Binder design against a C39 family peptidase from Caldilineaceae

The target is a Caldilineaceae C39 family peptidase with the sequence: MHLLRVSHQRQRQPSDCLAACAAMVLAYNGIDYHYSQLLRLLRIQPHGTAFSALNALASLGVEVEIGRGARSDLEHHLDSGVPPILFVNTGMLSYWTSETGHAVVLIGLDNEVAHLHDPALDEPNKAIPYIELEMAWIEQDQLYAILIADMPRRP

The starting binder is: SEEKKEKIKELKEELEELQEESRDKAYEIKGEYKKAIEEAEENLEGEELEEEKERLEEEVSEKKAELRDEFLEKDKEIWEKIEEVKEEN

Predicted structure:
């Protein structure tokens, strides 16, 4: 199993984790964006935004799929080269000291260890037991999103 | 070796069983909390209802934290066994 080569991006404010996750996945798909544009599209407020705001990214030329899934869905997307954005409750994550709804990017699942980019951290590739991630994910009803680039044109 | 591979396979099966158990219990705790909230809303109102909701939320938080700590400890124990098998001569 391979970790997807997603470049880590730090959220700029406590409230914009979803924008940072979107930026990571858009960059991974080679899609141009401006961060200020993401903040507007996602309707980032001082207290955050709804996870469903990711649907607005369709205007950037991606297909947005939001759903609730299981481990097998995450494995399928990772095997297909697609990094899911997960919505989690940080109260179940041992490396967090506070409880909030939060977005992370899953970049791999190897030997029951989940590898994720948490935009609240400076360091890429936070490794935690999958069972810990799953408990945090269950708190948000296993909500996830994928962004699929539809880029048929090459010069 | 084939013996090491079989031991590791059995331990990974234990991990899968542990994960399934933890998921089932997590949803059970959520379901019990939801049912308790619904019963409180049927039988109480005003300040009494708000107080009961706060009590139920605190109770479910404690149950979830206990579940997480228990299963993380069991998960850690299984991984330690896997690492021990990998290091056997």
């Amino acid at each position: 199993m391979h970790l997807l080569r997603v470049s880590h991006q730090r959220q700029r404010q406590p409230s914009d984790c979803l924008a940072a996750c979107a930026a990571m996945v858009l960059a991974y798909n080679g899609i141009d964006y401006h961060y200020s544009q993401l903040l507007r599209l996602l309707r980032i407020q001082p207290h955050g935004t709804a996870f469903s705001a990711l649907n607005a990214l369709a205007s950037l030329g991606v297909e947005v799929e939001i759903g609730r899934g299981a481990r097998s869905d995450l494995e399928h997307h990772l095997d297909s080269g697609v990094p899911p954005i997960l919505f989690v409750n940080t109260g179940m994550l041992s490396y967090w000291t506070s409880e909030t709804g939060h977005a992370v990017v899953l970049i791999g699942l190897d030997n029951e260890v989940a590898h994720l980019h948490d935009p609240a951290l400076d360091e890429p590739n936070k490794a935690i037991p999958y069972i810990e991630l799953e408990m945090a994910w269950i708190e948000q009803d296993q909500l996830y999103a994928i962004l699929i680039a539809d880029m048929p044109r090459r010069p | 070796s084939e013996e090491k591979k079989e031991k590791i396979k059995e331990l990974k099966e234990e991990l899968e069983e542990l994960q399934e158990e933890s998921r089932d219990k997590a949803y059970e705790i959520k379901g019990e909390y939801k049912k308790a909230i619904e019963e409180a809303e049927e039988n109480l109102e005003g300040e009494e209802l708000e107080e009961e909701k706060e009590r139920l939320e605190e109770e479910v938080s404690e149950k979830k934290a206990e579940l997480r700590d228990e299963f993380l400890e069991k998960d850690k124990e299984i991984w330690e066994k896997i690492e021990e098998v990998k290091e056997e001569n």

All structures and all effects on binding described here are computed predictions, not measurements.

Trial 1 changes the binder from R to Y at position 23 and A to Y at position 26. The predicted effect is reduced target engagement relative to the starting design, which remains the incumbent, or best design so far. Both positions lie in the binder's first helix. Neither design can be placed reliably on the target, so contacts cannot explain the difference.

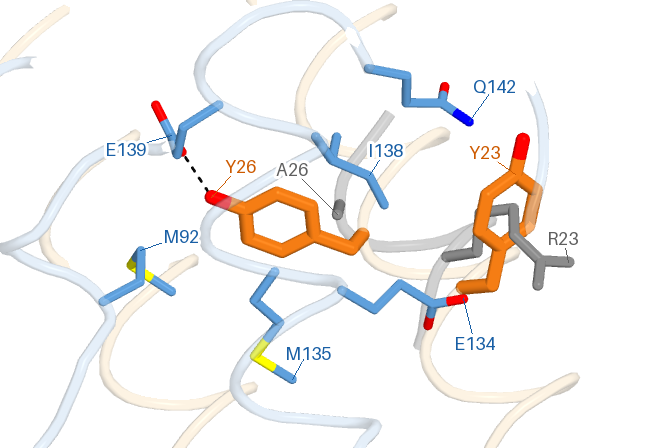
R to Y at position 23 and A to Y at position 26, with old side chains in gray, new ones in orange and target residues, including E134, M135 and I138, in blue. Dashes in these pictures mark polar contacts in a single prediction; only those that persist from model to model count as bonds in the text.

Trial 2 combines K to M at position 30 with F to Y at position 71, and the predicted verdict is an impaired binder. The pair removes a charge from the first helix and adds a hydroxyl to the second. The binding mode is still unresolved, leaving the cause unclear.

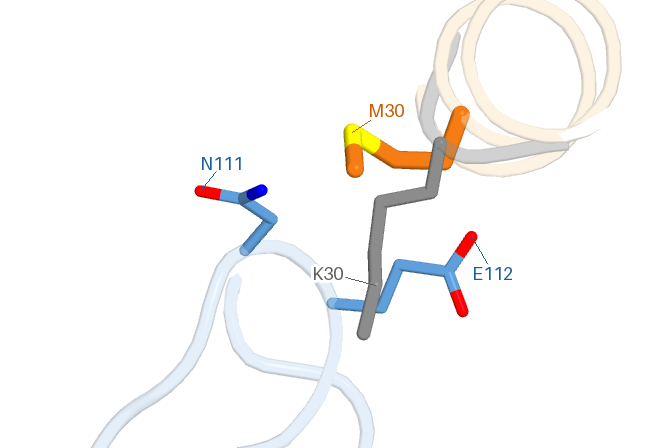
K to M at position 30 near target N111 and E112, with the old binder laid onto the new pose.

In trial 3, W to R at position 79 and K to R at position 86, when placed in the incumbent, shift predicted binding very favorably. The binder now takes up a defined position on the target. In its second helix, R79 rests against target P129 and R86 forms a salt bridge with target E112. Long, positively charged arginines plausibly suit this acidic neighborhood, although neither replacement can be credited alone. Both are carried forward.

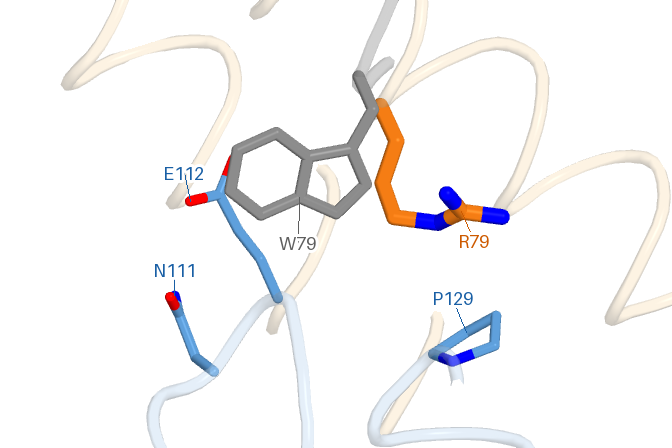
W to R at position 79, with target N111, E112 and P129.

Trial 4, Q to R at position 19, greatly weakens predicted affinity. In the incumbent's first helix, Q19 hydrogen bonds to target R71 and the backbone of target N111, and lies against target I131. With arginine there, the binder loses its clear placement. One possible reason is that the new positive charge sits too close to target R71, where a neutral amide is a better partner.

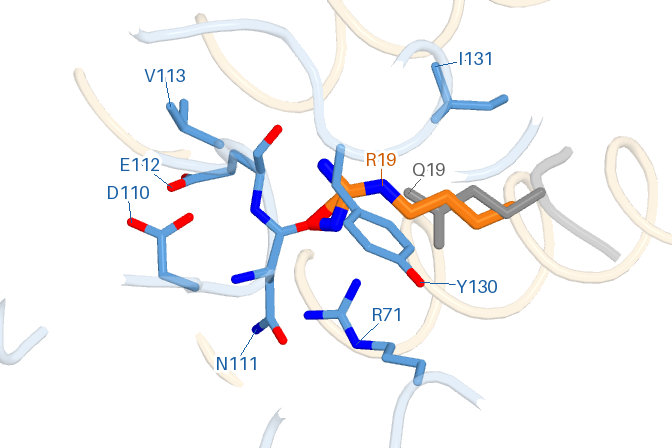
Q to R at position 19, with target residues including R71, N111 and I131.

Trial 5 introduces L to H at position 15 and Q to F at position 19. Judged against the incumbent, the pair confers much diminished predicted binding, with no dependable docking. Binder L15 ordinarily sits against target N111 and E112. Histidine makes that site more polar, and phenylalanine cannot supply the side-chain hydrogen bonds of binder Q19. Either change could be responsible.

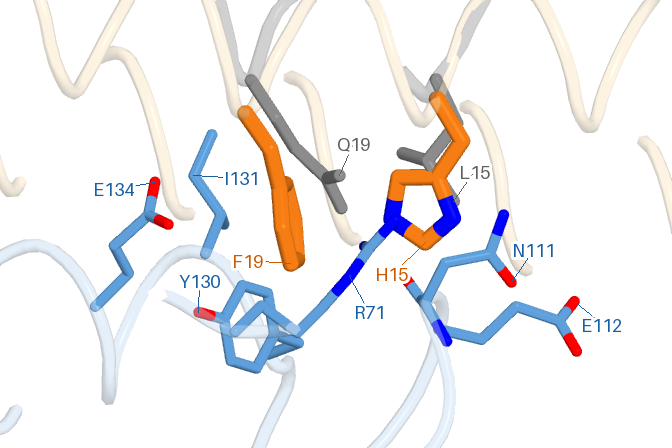
L to H at position 15 and Q to F at position 19, laid onto the earlier design's pose near target R71, N111, E112 and I131.

Trial 6, K to L at position 30, is expected to give a far worse binder. Binder K30 forms a salt bridge with target D141 and hydrogen bonds to the backbone of target I138 and E139. Leucine can do neither, and the variant finds no settled orientation. The lysine's charged tip appears to anchor the binder at the end of this target helix.

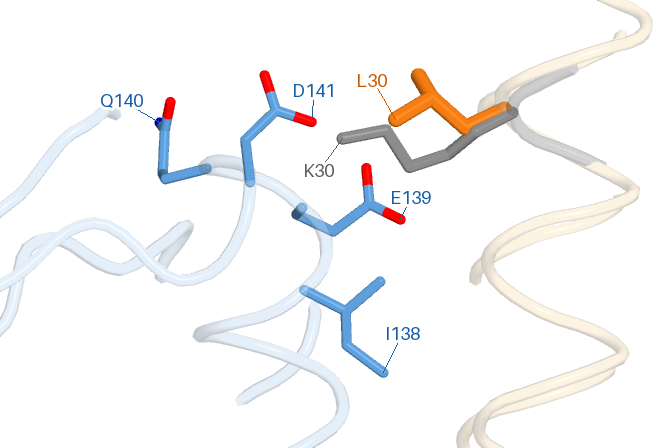
K to L at position 30, laid onto the earlier design's pose near target I138, E139 and D141.

Trial 7 pairs K to R at position 12 with L to H at position 18. The predicted effect is sharply reduced engagement. In the incumbent, K12 only grazes target N111 and E112, while L18 contacts target I131. The variant's contacts are uncertain. A polar histidine may be a poor partner for the isoleucine, but the two replacements are not tested separately.

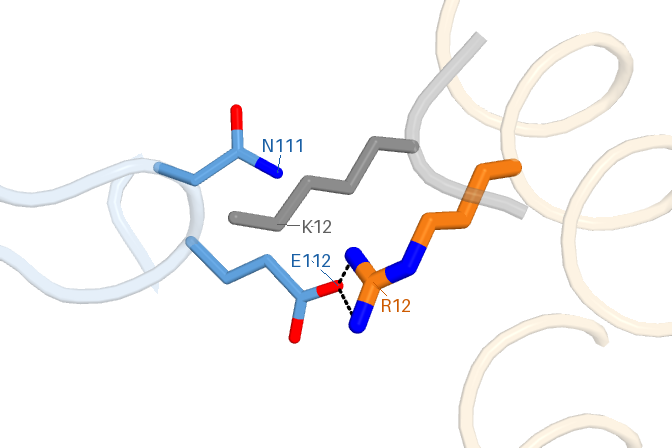
K to R at position 12, with target N111 and E112.

For trial 8, R to N at position 23 with L to M at position 72, the predicted verdict is a severely impaired binder. Binder R23 forms a salt bridge with target E134 and leans on target I138, while binder L72 meets target E132 and M135. No reliable complex emerges after the change. Asparagine is short and uncharged, and methionine is more flexible than leucine, so both helices may lose some grip.

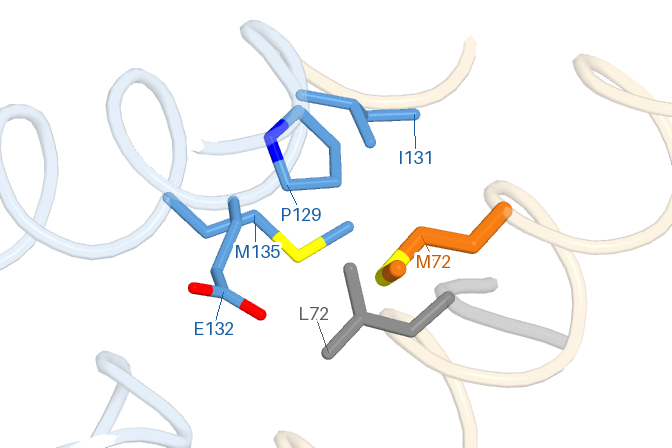
L to M at position 72, with target P129, I131, E132 and M135.

In trial 9, placing D to S at position 75 and R to W at position 86 in the incumbent shifts predicted binding very unfavorably. Binder D75 lies against target I131, and binder R86 pairs with target E112. Serine offers less surface and tryptophan cannot form the salt bridge, either of which might explain why the variant lacks a defined binding mode.

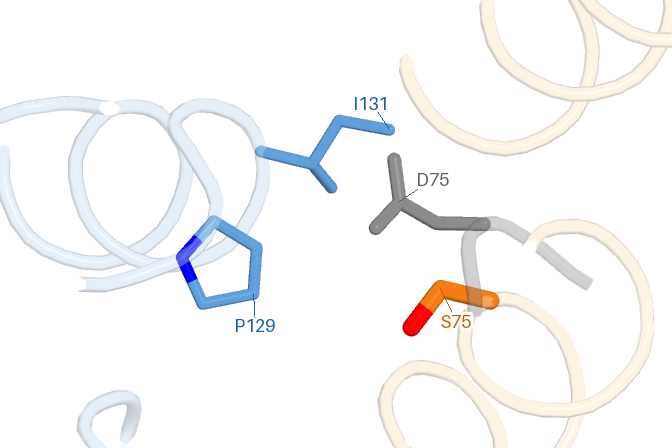
D to S at position 75, with target P129 and I131.

Trial 10, L to V at position 15 with Y to L at position 27, leaves predicted affinity about as it is. Binder V15 keeps the contact with target E112 but no longer reaches N111. Binder L27 still touches target I138 but lacks the tyrosine's packing and hydrogen bond with target Q142. Binder E16 and K64 also lose their salt bridges to target R71 and E99, respectively, and binder S22 parts from target I131. The contacts do not explain why these losses cost so little. The incumbent stays.

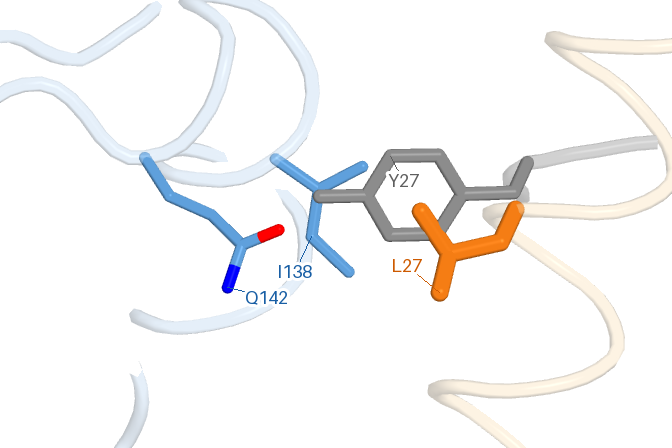
Y to L at position 27, with target I138 and Q142.

Trial 11 makes the replacement Y to R at position 27. Judged against the incumbent, it confers far weaker predicted binding. Binder Y27 covers target I138 and Q142, whereas the arginine variant cannot be positioned with any certainty. Since leucine is tolerated in trial 10, the position seems to need nonpolar surface against target I138 more than a hydrogen bond.

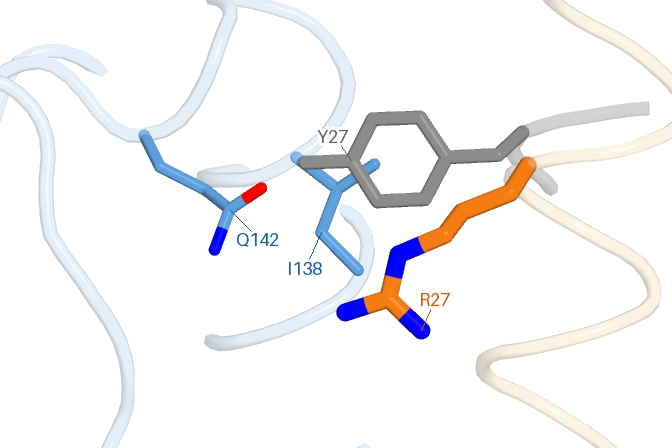
Y to R at position 27, with target I138 and Q142.

Trial 12, K to F at position 12, is expected to make a much worse binder. Binder K12 has only a glancing contact with target N111 and E112, so contacts alone hardly account for the loss of a stable placement. A positive charge near target E112 may help, or the rigid ring may fit this polar loop poorly.

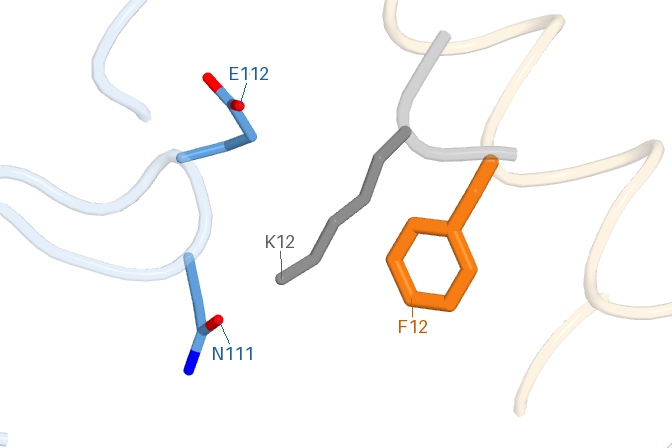
K to F at position 12, with target N111 and E112.

Trial 13 combines S to D at position 22 with K to Q at position 64. The computed effect is a large drop in engagement, and the complex becomes ill defined. Binder S22 sits against target I131, where aspartate would bring a charge onto a hydrophobic surface. Binder K64 forms salt bridges with target E99 and E139, which glutamine cannot retain. The share of each replacement is unknown.

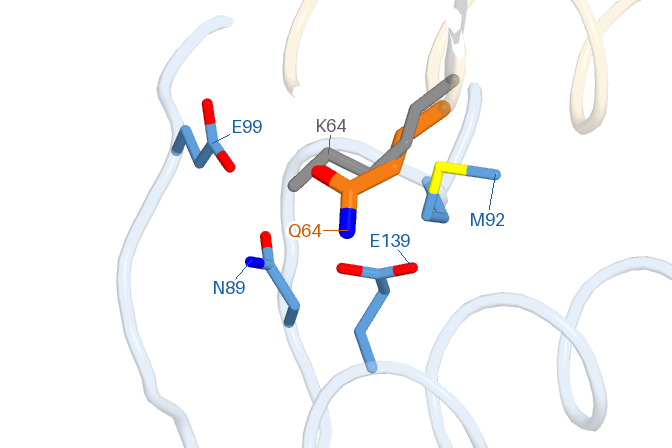
K to Q at position 64, laid onto the earlier design's pose near target M92, E99 and E139.

For trial 14, S to A at position 22 with E to K at position 57, the predicted verdict is an improved binder. Binder A22 touches target I131 as the serine does, and its methyl group may suit that nonpolar neighbor better. Position 57, in the second helix, makes no lasting target contact with either residue, though the charge reversal could complement the acidic site from a distance. Binder K12 also gains a salt bridge with target E112. The replacements share the credit, and both enter the incumbent.

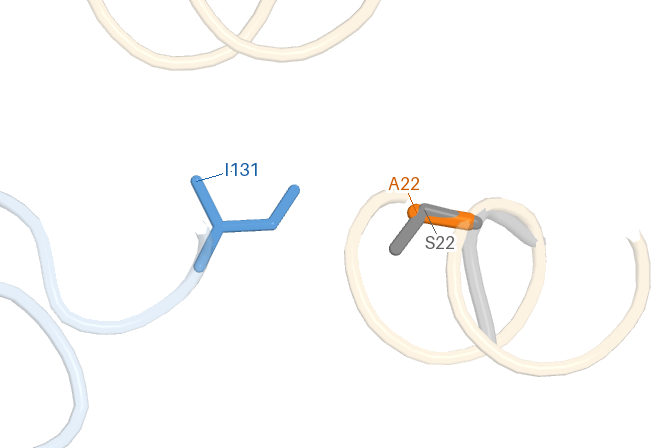
S to A at position 22, with target I131.

In trial 15, K to F at position 64, when placed in the incumbent, favorably shifts predicted binding. Binder F64 keeps the lysine's packing against target M92 and E139 but gives up its salt bridges to target E99 and E139. Elsewhere, binder K30 settles against target E139, binder K34 gains a salt bridge with target D141, and binder S61 gains a hydrogen bond to target E99. Binder K12 loses its bridge to target E112, and binder E16 and Q19 let go of target R71. An aromatic ring beside methionine, together with the new contacts, apparently outweighs these losses. The replacement is carried forward.

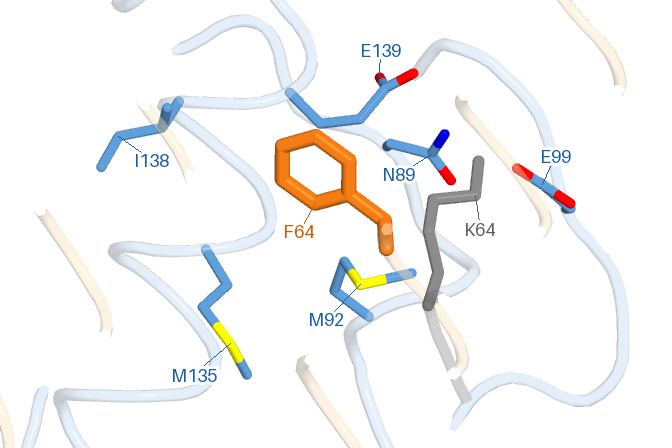
K to F at position 64, with target residues including M92, E99 and E139.

Trial 16, Q to R at position 19 with F to K at position 64, greatly weakens predicted affinity. Binder R19 keeps the hydrogen bond to the backbone of target N111 and adds contact with target I131, while binder K64 recovers its salt bridges. Binder A22 and L72 gain packing with target I131 and P129, but binder L15, Y27 and K30 lose packing with target N111, Q142 and E139, respectively. Trials 4 and 15 suggest that both replacements contribute to the decline.

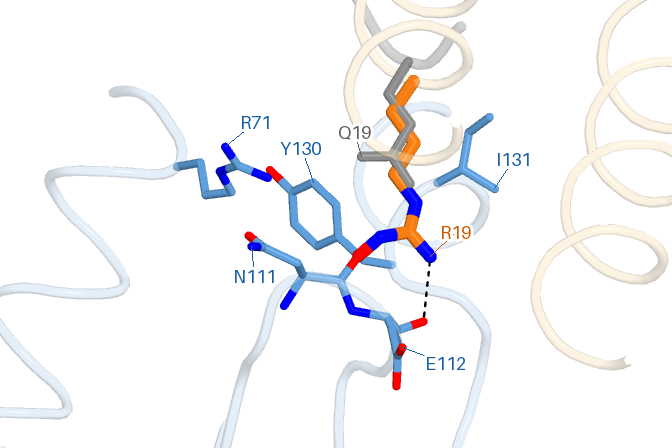
Q to R at position 19, with target R71, N111, E112, Y130 and I131.

Trial 17 introduces K to L at position 30 and D to T at position 75. Judged against the incumbent, they confer greatly diminished predicted binding and leave the binder's placement unresolved. Leucine cannot reproduce the bonds from binder K30 to target D141 and the E139 backbone, which trial 6 suggests could be damaging enough. Threonine may also disturb the contact that binder D75 makes with target I131.

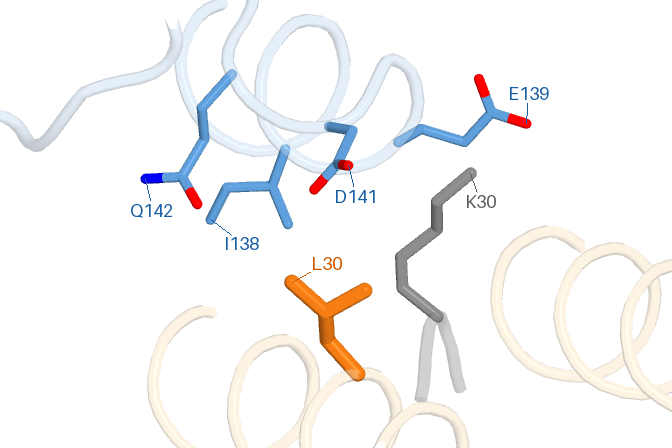
K to L at position 30, with target I138, E139, D141 and Q142.

The best design overall comes from trial 15 and is predicted to bind far better than the start, with a well-defined interface. It carries S to A at position 22, E to K at position 57, K to F at position 64, W to R at position 79 and K to R at position 86.

Its sequence is: SEEKKEKIKELKEELEELQEEARDKAYEIKGEYKKAIEEAEENLEGEELEEEKERLKEEVSEKFAELRDEFLEKDKEIREKIEEVREEN

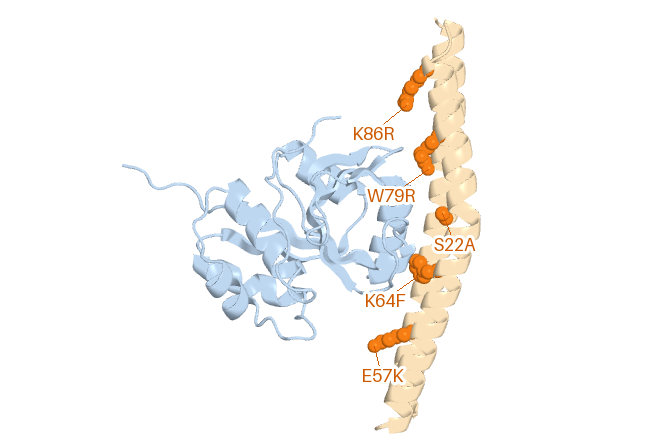
The final complex, with the target in pale blue, the binder in pale orange and side chains that differ from the start as orange spheres.

The predictions favor a binder that covers the target's hydrophobic M92, I131, M135 and I138 with largely nonpolar surface. Binder A26 and Y27 meet target I138, binder F64, L67 and R68 cover the methionines, and binder L72 and D75 lie against target I131. Phenylalanine is preferred to lysine at position 64, even at the cost of salt bridges. Position 27 accepts tyrosine or, in a paired replacement, leucine. Alanine at position 22 is favored in combination with lysine at position 57.

Around this patch, the predictions favor positive side chains facing the target's acids: binder R23 at target E134, binder K30 and K34 at target D141, and binder R79 and R86 near target E112. Lysine at position 30 and the arginine pair at positions 79 and 86 have the clearest support. Position 19 does best with neutral glutamine, which bonds to the backbone of target N111. The single replacements to avoid are phenylalanine at position 12, arginine at position 19 or 27, and leucine at position 30. Changes at positions 18, 23, 72 and 75, and aspartate at position 22, also look unfavorable, though the evidence comes only from paired replacements.